Scientist: The target is an Hda lid domain-containing protein from Pelistega, and the binder is a nanobody, numbered sequentially along its chain.

Target: MKEQLFLTSLLIKPNPSFDNFVLGENQEVVFILQNLSAGQAVYLWGEVGSGKSHLLHSLMTEHTHLFTSSSFPHQQHDMPPIIAGDYVLIDDVQDFSDEQKEVLFNLYNEWQARKAKDNAFTIVSTGNLPPLQMQMREDLRNRLGWGMVYALHTLNDEDSKNALKKRADEKGFTLSDDVLQWIFTYCPRDMRTLFALLEALDEYSLSQKRPITIPLIKNLIQSQEIFQ

Starting nanobody: QVQLQESGGGLVQPGGSLRLSCAASGDISYILTTGWYRQAPGHQRELVAVKPGDDQELYTESVKGRFTISRDNARKMVYLQMNSLKPEDTAVYYCNARILLKQGNGLEQYHYWGQGTQVTVSS

Where is the site?

Colleague: It spans the target's helical residues E28, F31, I32 and N35, strand residues Q40 and M148 to A151, and another helix around L132. All the structures and binding effects here are computed, and none is measured.

Scientist: Binder G53 and D55, in CDR2, make no steady target contact. Does G53D with D55E improve or worsen binding?

Colleague: It worsens predicted binding. No reliable pose emerges, and the contacts don't explain why.

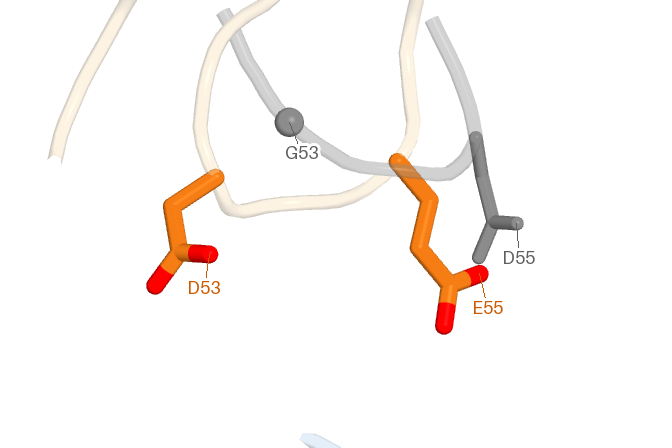
G53D and D55E, with no target residue near enough to draw; close-ups show old side chains gray, new ones orange and target residues blue. Dashes in these pictures mark polar contacts in a single prediction; some don't hold up in repeat predictions, and the text doesn't count them.

Scientist: In CDR2, Q56 hydrogen-bonds to target Q40 and the N35 backbone, while L58 rests against target F31 and N35. Do D55E, Q56N and L58V favour binding or disfavour it?

Colleague: The model disfavours them and leaves the pose uncertain. Perhaps the shorter asparagine cannot reach glutamine's partners.

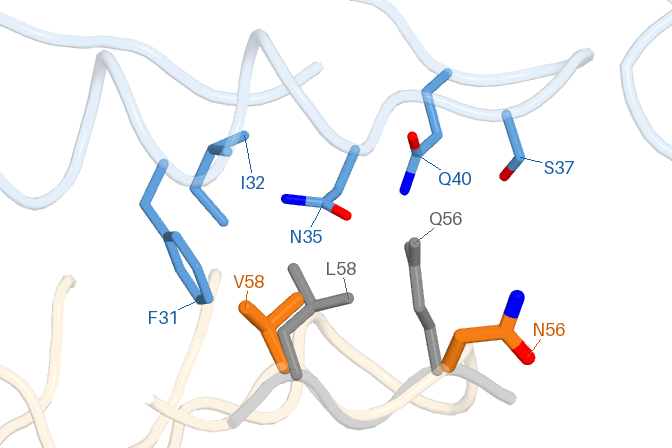
L58V and Q56N on the earlier pose, with target F31, N35 and Q40.

Scientist: CDR2's V50 contacts target F31 and I32, Y59 grazes F31, and CDR3's N96 hydrogen-bonds to target E28. Should V50E, Y59G and N96R keep, gain or lose binding?

Colleague: They likely lose it, with no dependable pose. Placing glutamate against a hydrophobic patch may be costly.

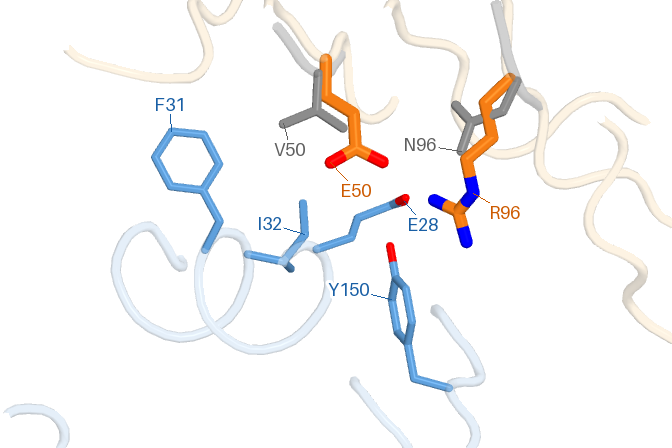
V50E and N96R on the earlier pose, with target E28, F31, I32 and Y150.

Scientist: I31 in CDR1 and L101 in CDR3 have no lasting contacts. Is the target bound less tightly after I31V and L101V?

Colleague: Yes, in the prediction. The pose is unresolved and the cause unclear. The starting design remains the running best.

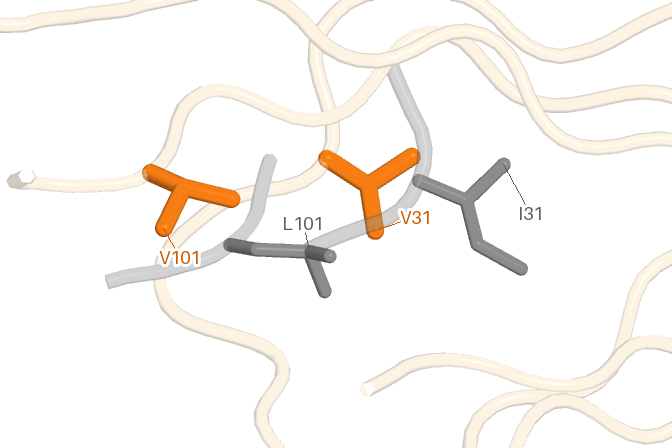
I31V and L101V, with no target residue close enough to show.

Scientist: CDR1's T33 brushes target E28, M148 and Y150, while binder S29 and D55 have no steady partner. Does binding get worse or better with S29Y, T33S and D55E?

Colleague: Better, by prediction, so this becomes the running best. S33 hydrogen-bonds to target E28 as binder N96 loses that bond, and the backbone of framework R45 gains one to target Q27. The smaller serine may fit more easily, though its effect isn't isolated.

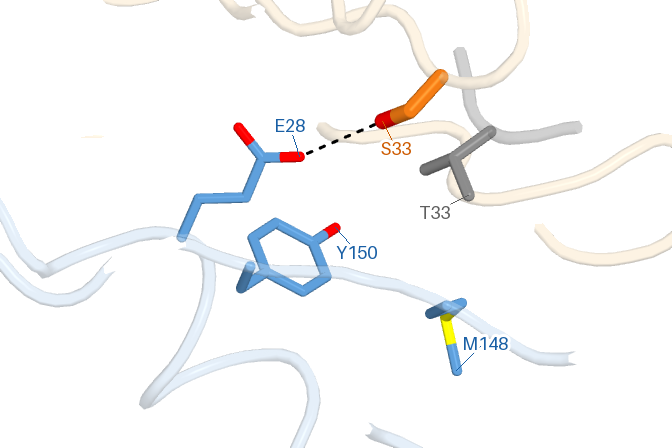
T33S with target E28, M148 and Y150.

Scientist: Binder V50 now lies against target E28, F31 and I32, and binder L58 against F31, I32 and N35. Do V50S and L58I make a better or worse binder?

Colleague: A far worse one, as modelled, without a trustworthy pose. Serine probably gives up valine's hydrophobic packing.

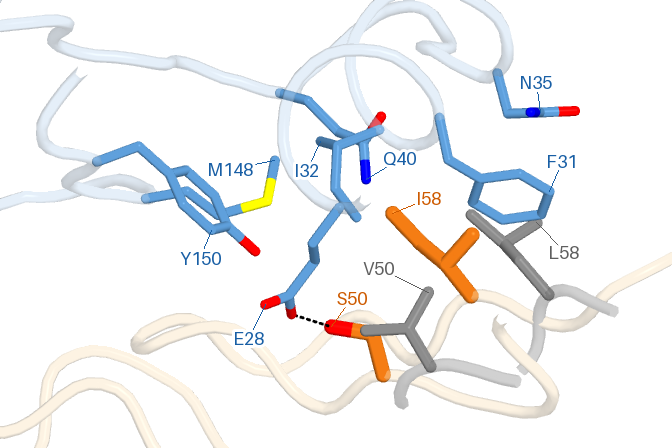
L58I and V50S with target residues including E28, F31, I32 and N35.

Scientist: S33K replaces the serine bonded to target E28, and L58M the leucine on that F31 patch. Do they improve or worsen binding?

Colleague: They greatly worsen computed binding, and placement is uncertain. Lysine complements glutamate's charge but may be too long here.

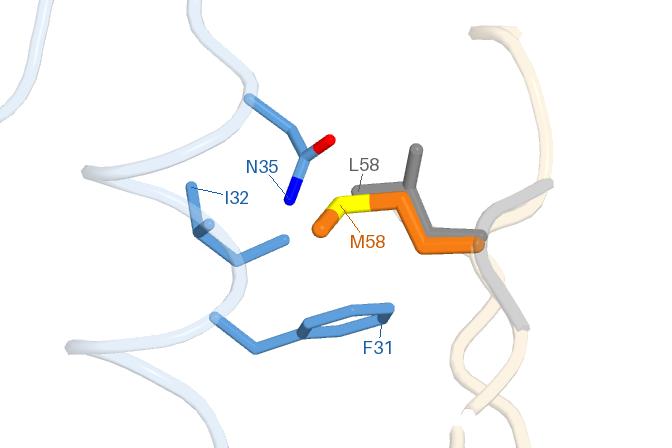
L58M on the earlier pose, with target F31, I32 and N35.

Scientist: CDR3's H111 leans on target Y150, binder L58 still covers the F31 patch, and binder I31 has no steady contact. Do I31V, L58V and H111R favour binding or disfavour it?

Colleague: They are predicted to favour it, and all carry forward. R111 forms a salt bridge with target E28, plausibly driving the gain, while V58 keeps target F31 and N35. Binder E55 and T60 now touch target M148 and F31 respectively, and binder R98 hydrogen-bonds to target Y150. Framework Y37 loses its bond to E28.

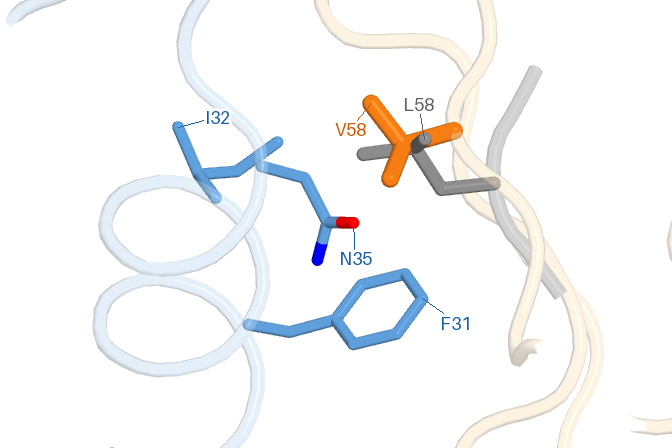
L58V with target F31, I32 and N35.

Scientist: Binder S33 bonds to target E28, while binder Q56 and N96 now only skim target Q40 and E28. Should S33D, Q56L and N96I keep, gain or lose binding?

Colleague: Expect a large loss, with no settled pose. Aspartate probably repels E28.

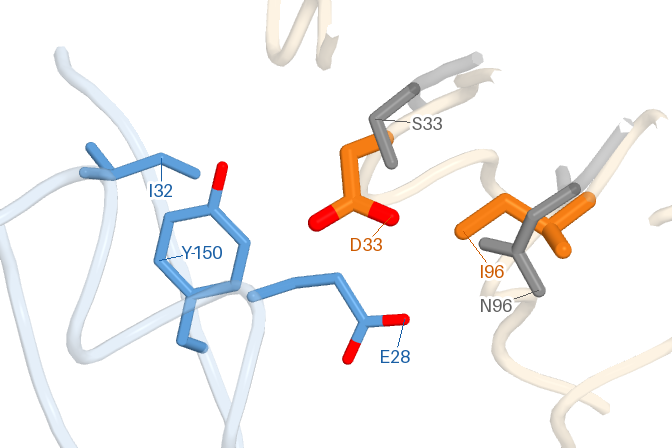
S33D and N96I with target E28, I32 and Y150.

Scientist: Binder E55 hydrogen-bonds to target Q40 and touches M148, with S33 and Q56 as before. Is the target bound less tightly after S33H, E55Q and Q56N?

Colleague: Yes, much less tightly in the model, which cannot place this mutant reliably. Histidine may crowd target E28, and the Q40 bond may suffer too.

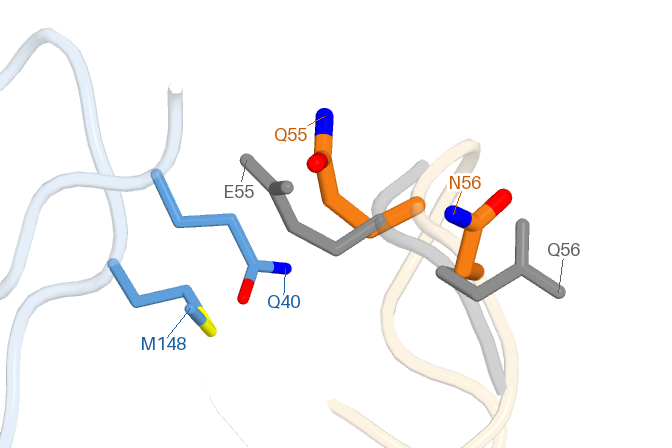
E55Q and Q56N on the earlier pose, with target Q40 and M148.

Scientist: CDR3's R98 and R111 both form salt bridges with target E28, and R98 also bonds to and lies against target Y150. Does binding get worse or better with R98S and R111T?

Colleague: Far worse is the prediction, with no convincing pose. Short, neutral side chains cannot supply either salt bridge, which likely explains it.

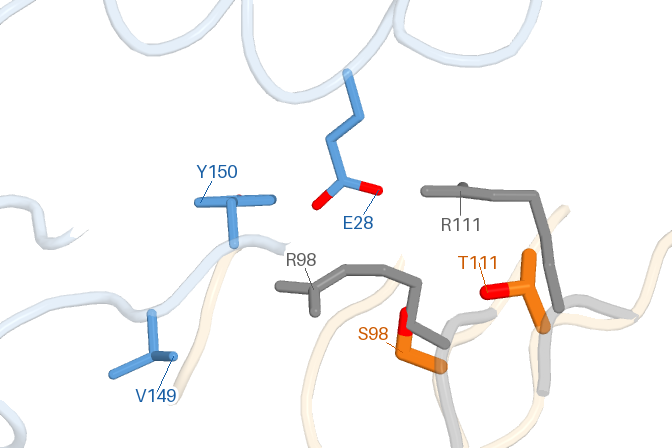
R98S and R111T on the earlier pose, with target E28, V149 and Y150.

Scientist: CDR2's P52 nestles against target I32 and M148, while binder S33 and R98 hold E28. Do S33E, P52Y and R98P make a better or worse binder?

Colleague: A much worse predicted binder, of uncertain pose. It removes a positive partner of E28 and adds a negative neighbour, which probably hurts, and tyrosine may not fit proline's space.

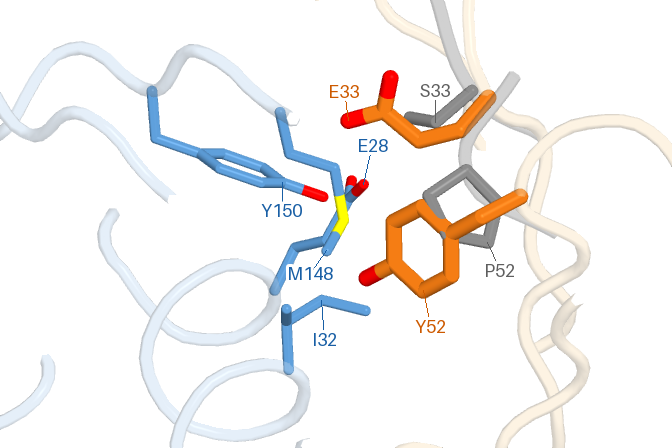
P52Y and S33E on the earlier pose, with target E28, I32, M148 and Y150.

Scientist: L100 and Y110, in CDR3, lack steady target contacts. Do L100Y and Y110E improve or worsen binding?

Colleague: They improve modelled binding and join the running best. Y100 just grazes target V149 and E110 has no stable partner, so the contacts hardly explain the gain.

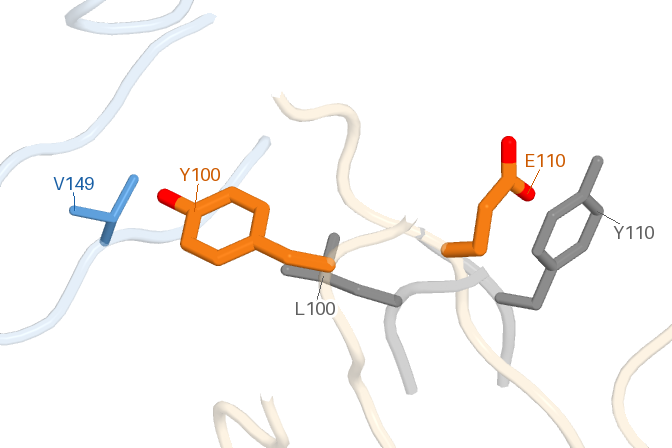
L100Y and Y110E with target V149.

Scientist: Neither CDR2's D54 nor CDR3's L101 consistently touches the target. Do D54G and L101V favour binding or disfavour it?

Colleague: They strongly disfavour it in the prediction. The replacements make no steady contact either, so any cause, such as altered loop shape, is presumably indirect.

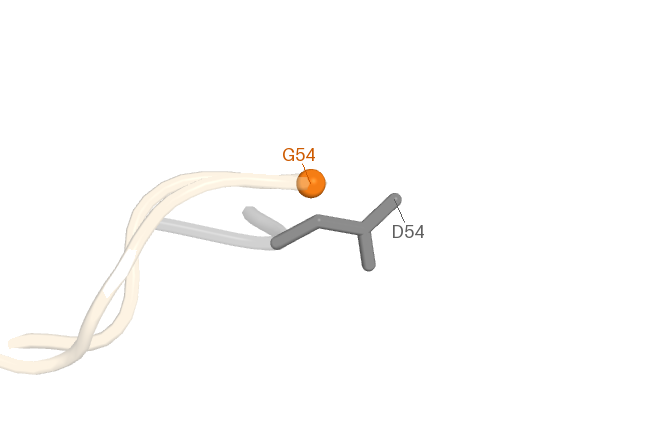
D54G, with no target residue within drawing distance.

Scientist: CDR1's Y30 and CDR3's N105 have no persistent contacts in the running best. Should Y30S and N105P keep, gain or lose binding?

Colleague: They are expected to gain it, and both are kept. S30 still has no partner, but P105 settles against target L132 as binder L107 leaves it, and the binder's G106 backbone hydrogen-bonds to target Q133. Proline may stiffen the loop in a shape that suits this helix.

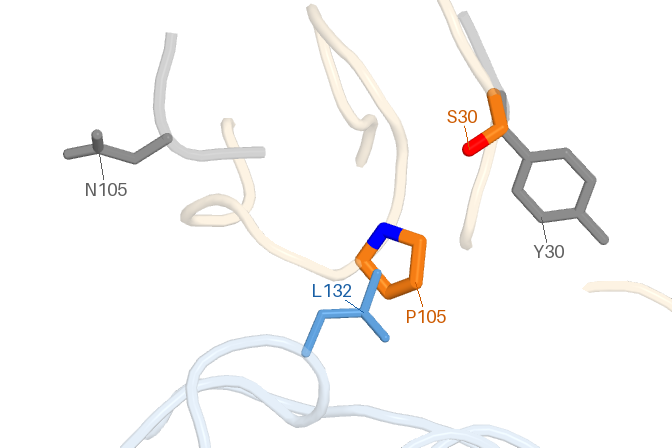
N105P and Y30S with target L132, the old binder laid onto the new pose.

Scientist: Binder S33 and R111 hold target E28, and binder V58 meets target F31 and N35. Is the target bound less tightly after S33N, V58W and R111Y?

Colleague: Yes, far less tightly by computation, with no clear pose. Tyrosine cannot form the salt bridge, and tryptophan may overcrowd the helix.

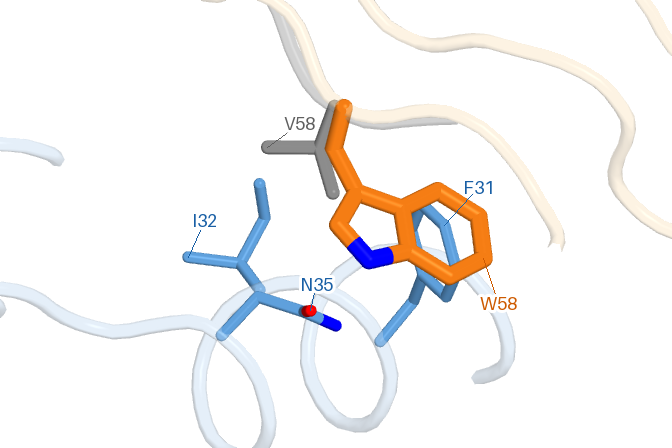
V58W on the earlier pose, with target F31, I32 and N35.

Scientist: Binder S33 and R98 share target E28, and R98 also reaches target Y150 and the V149 backbone. Does binding get worse or better with S33Y and R98F?

Colleague: Much worse, the model suggests, and the pose is undetermined. Two bulky rings probably disrupt the polar network around E28.

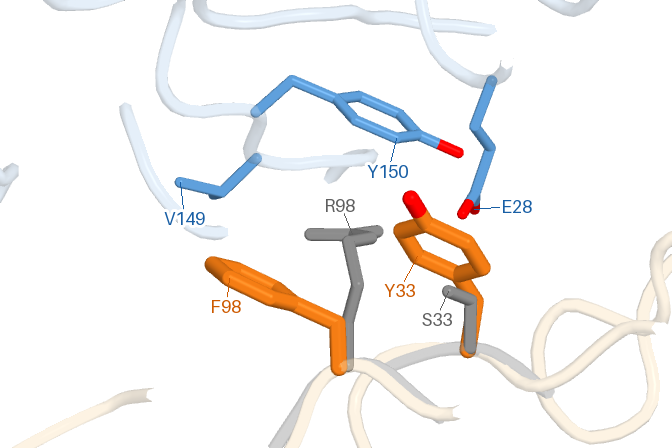
R98F and S33Y on the earlier pose, with target E28, V149 and Y150.

Scientist: Which design is best overall?

Colleague: The one carrying S29Y, Y30S, I31V, T33S, D55E, L58V, L100Y, N105P, Y110E and H111R. Its predicted binding is far better than the start's, and its interface is modelled with confidence.

Final nanobody: QVQLQESGGGLVQPGGSLRLSCAASGDIYSVLSTGWYRQAPGHQRELVAVKPGDEQEVYTESVKGRFTISRDNARKMVYLQMNSLKPEDTAVYYCNARIYLKQGPGLEQERYWGQGTQVTVSS

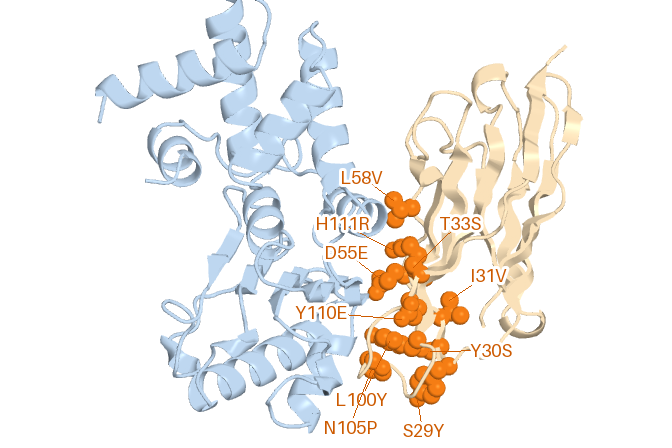
The final complex, with the target pale blue, the binder pale orange and side chains that differ from the start as orange spheres.

Scientist: What does this target want from a binder?

Colleague: The predictions favour surrounding target E28 with a small hydrogen-bond donor, serine, at binder position 33 and arginines at 98 and 111. They favour compact nonpolar side chains, binder V50, P52 and V58 alongside framework L47, over target F31, I32 and M148. At the edges, binder E55 bonds to target Q40, binder Q109 to the backbone of target V149 and A151, and binder P105 meets target L132.

Mutants fare worse when they put bulk or charge at 33, polarity at 50 or large rings at 52 or 58, or remove the arginines. Loop changes away from the target can also be costly. Every mutant combines changes, so these preferences for individual positions remain inferences.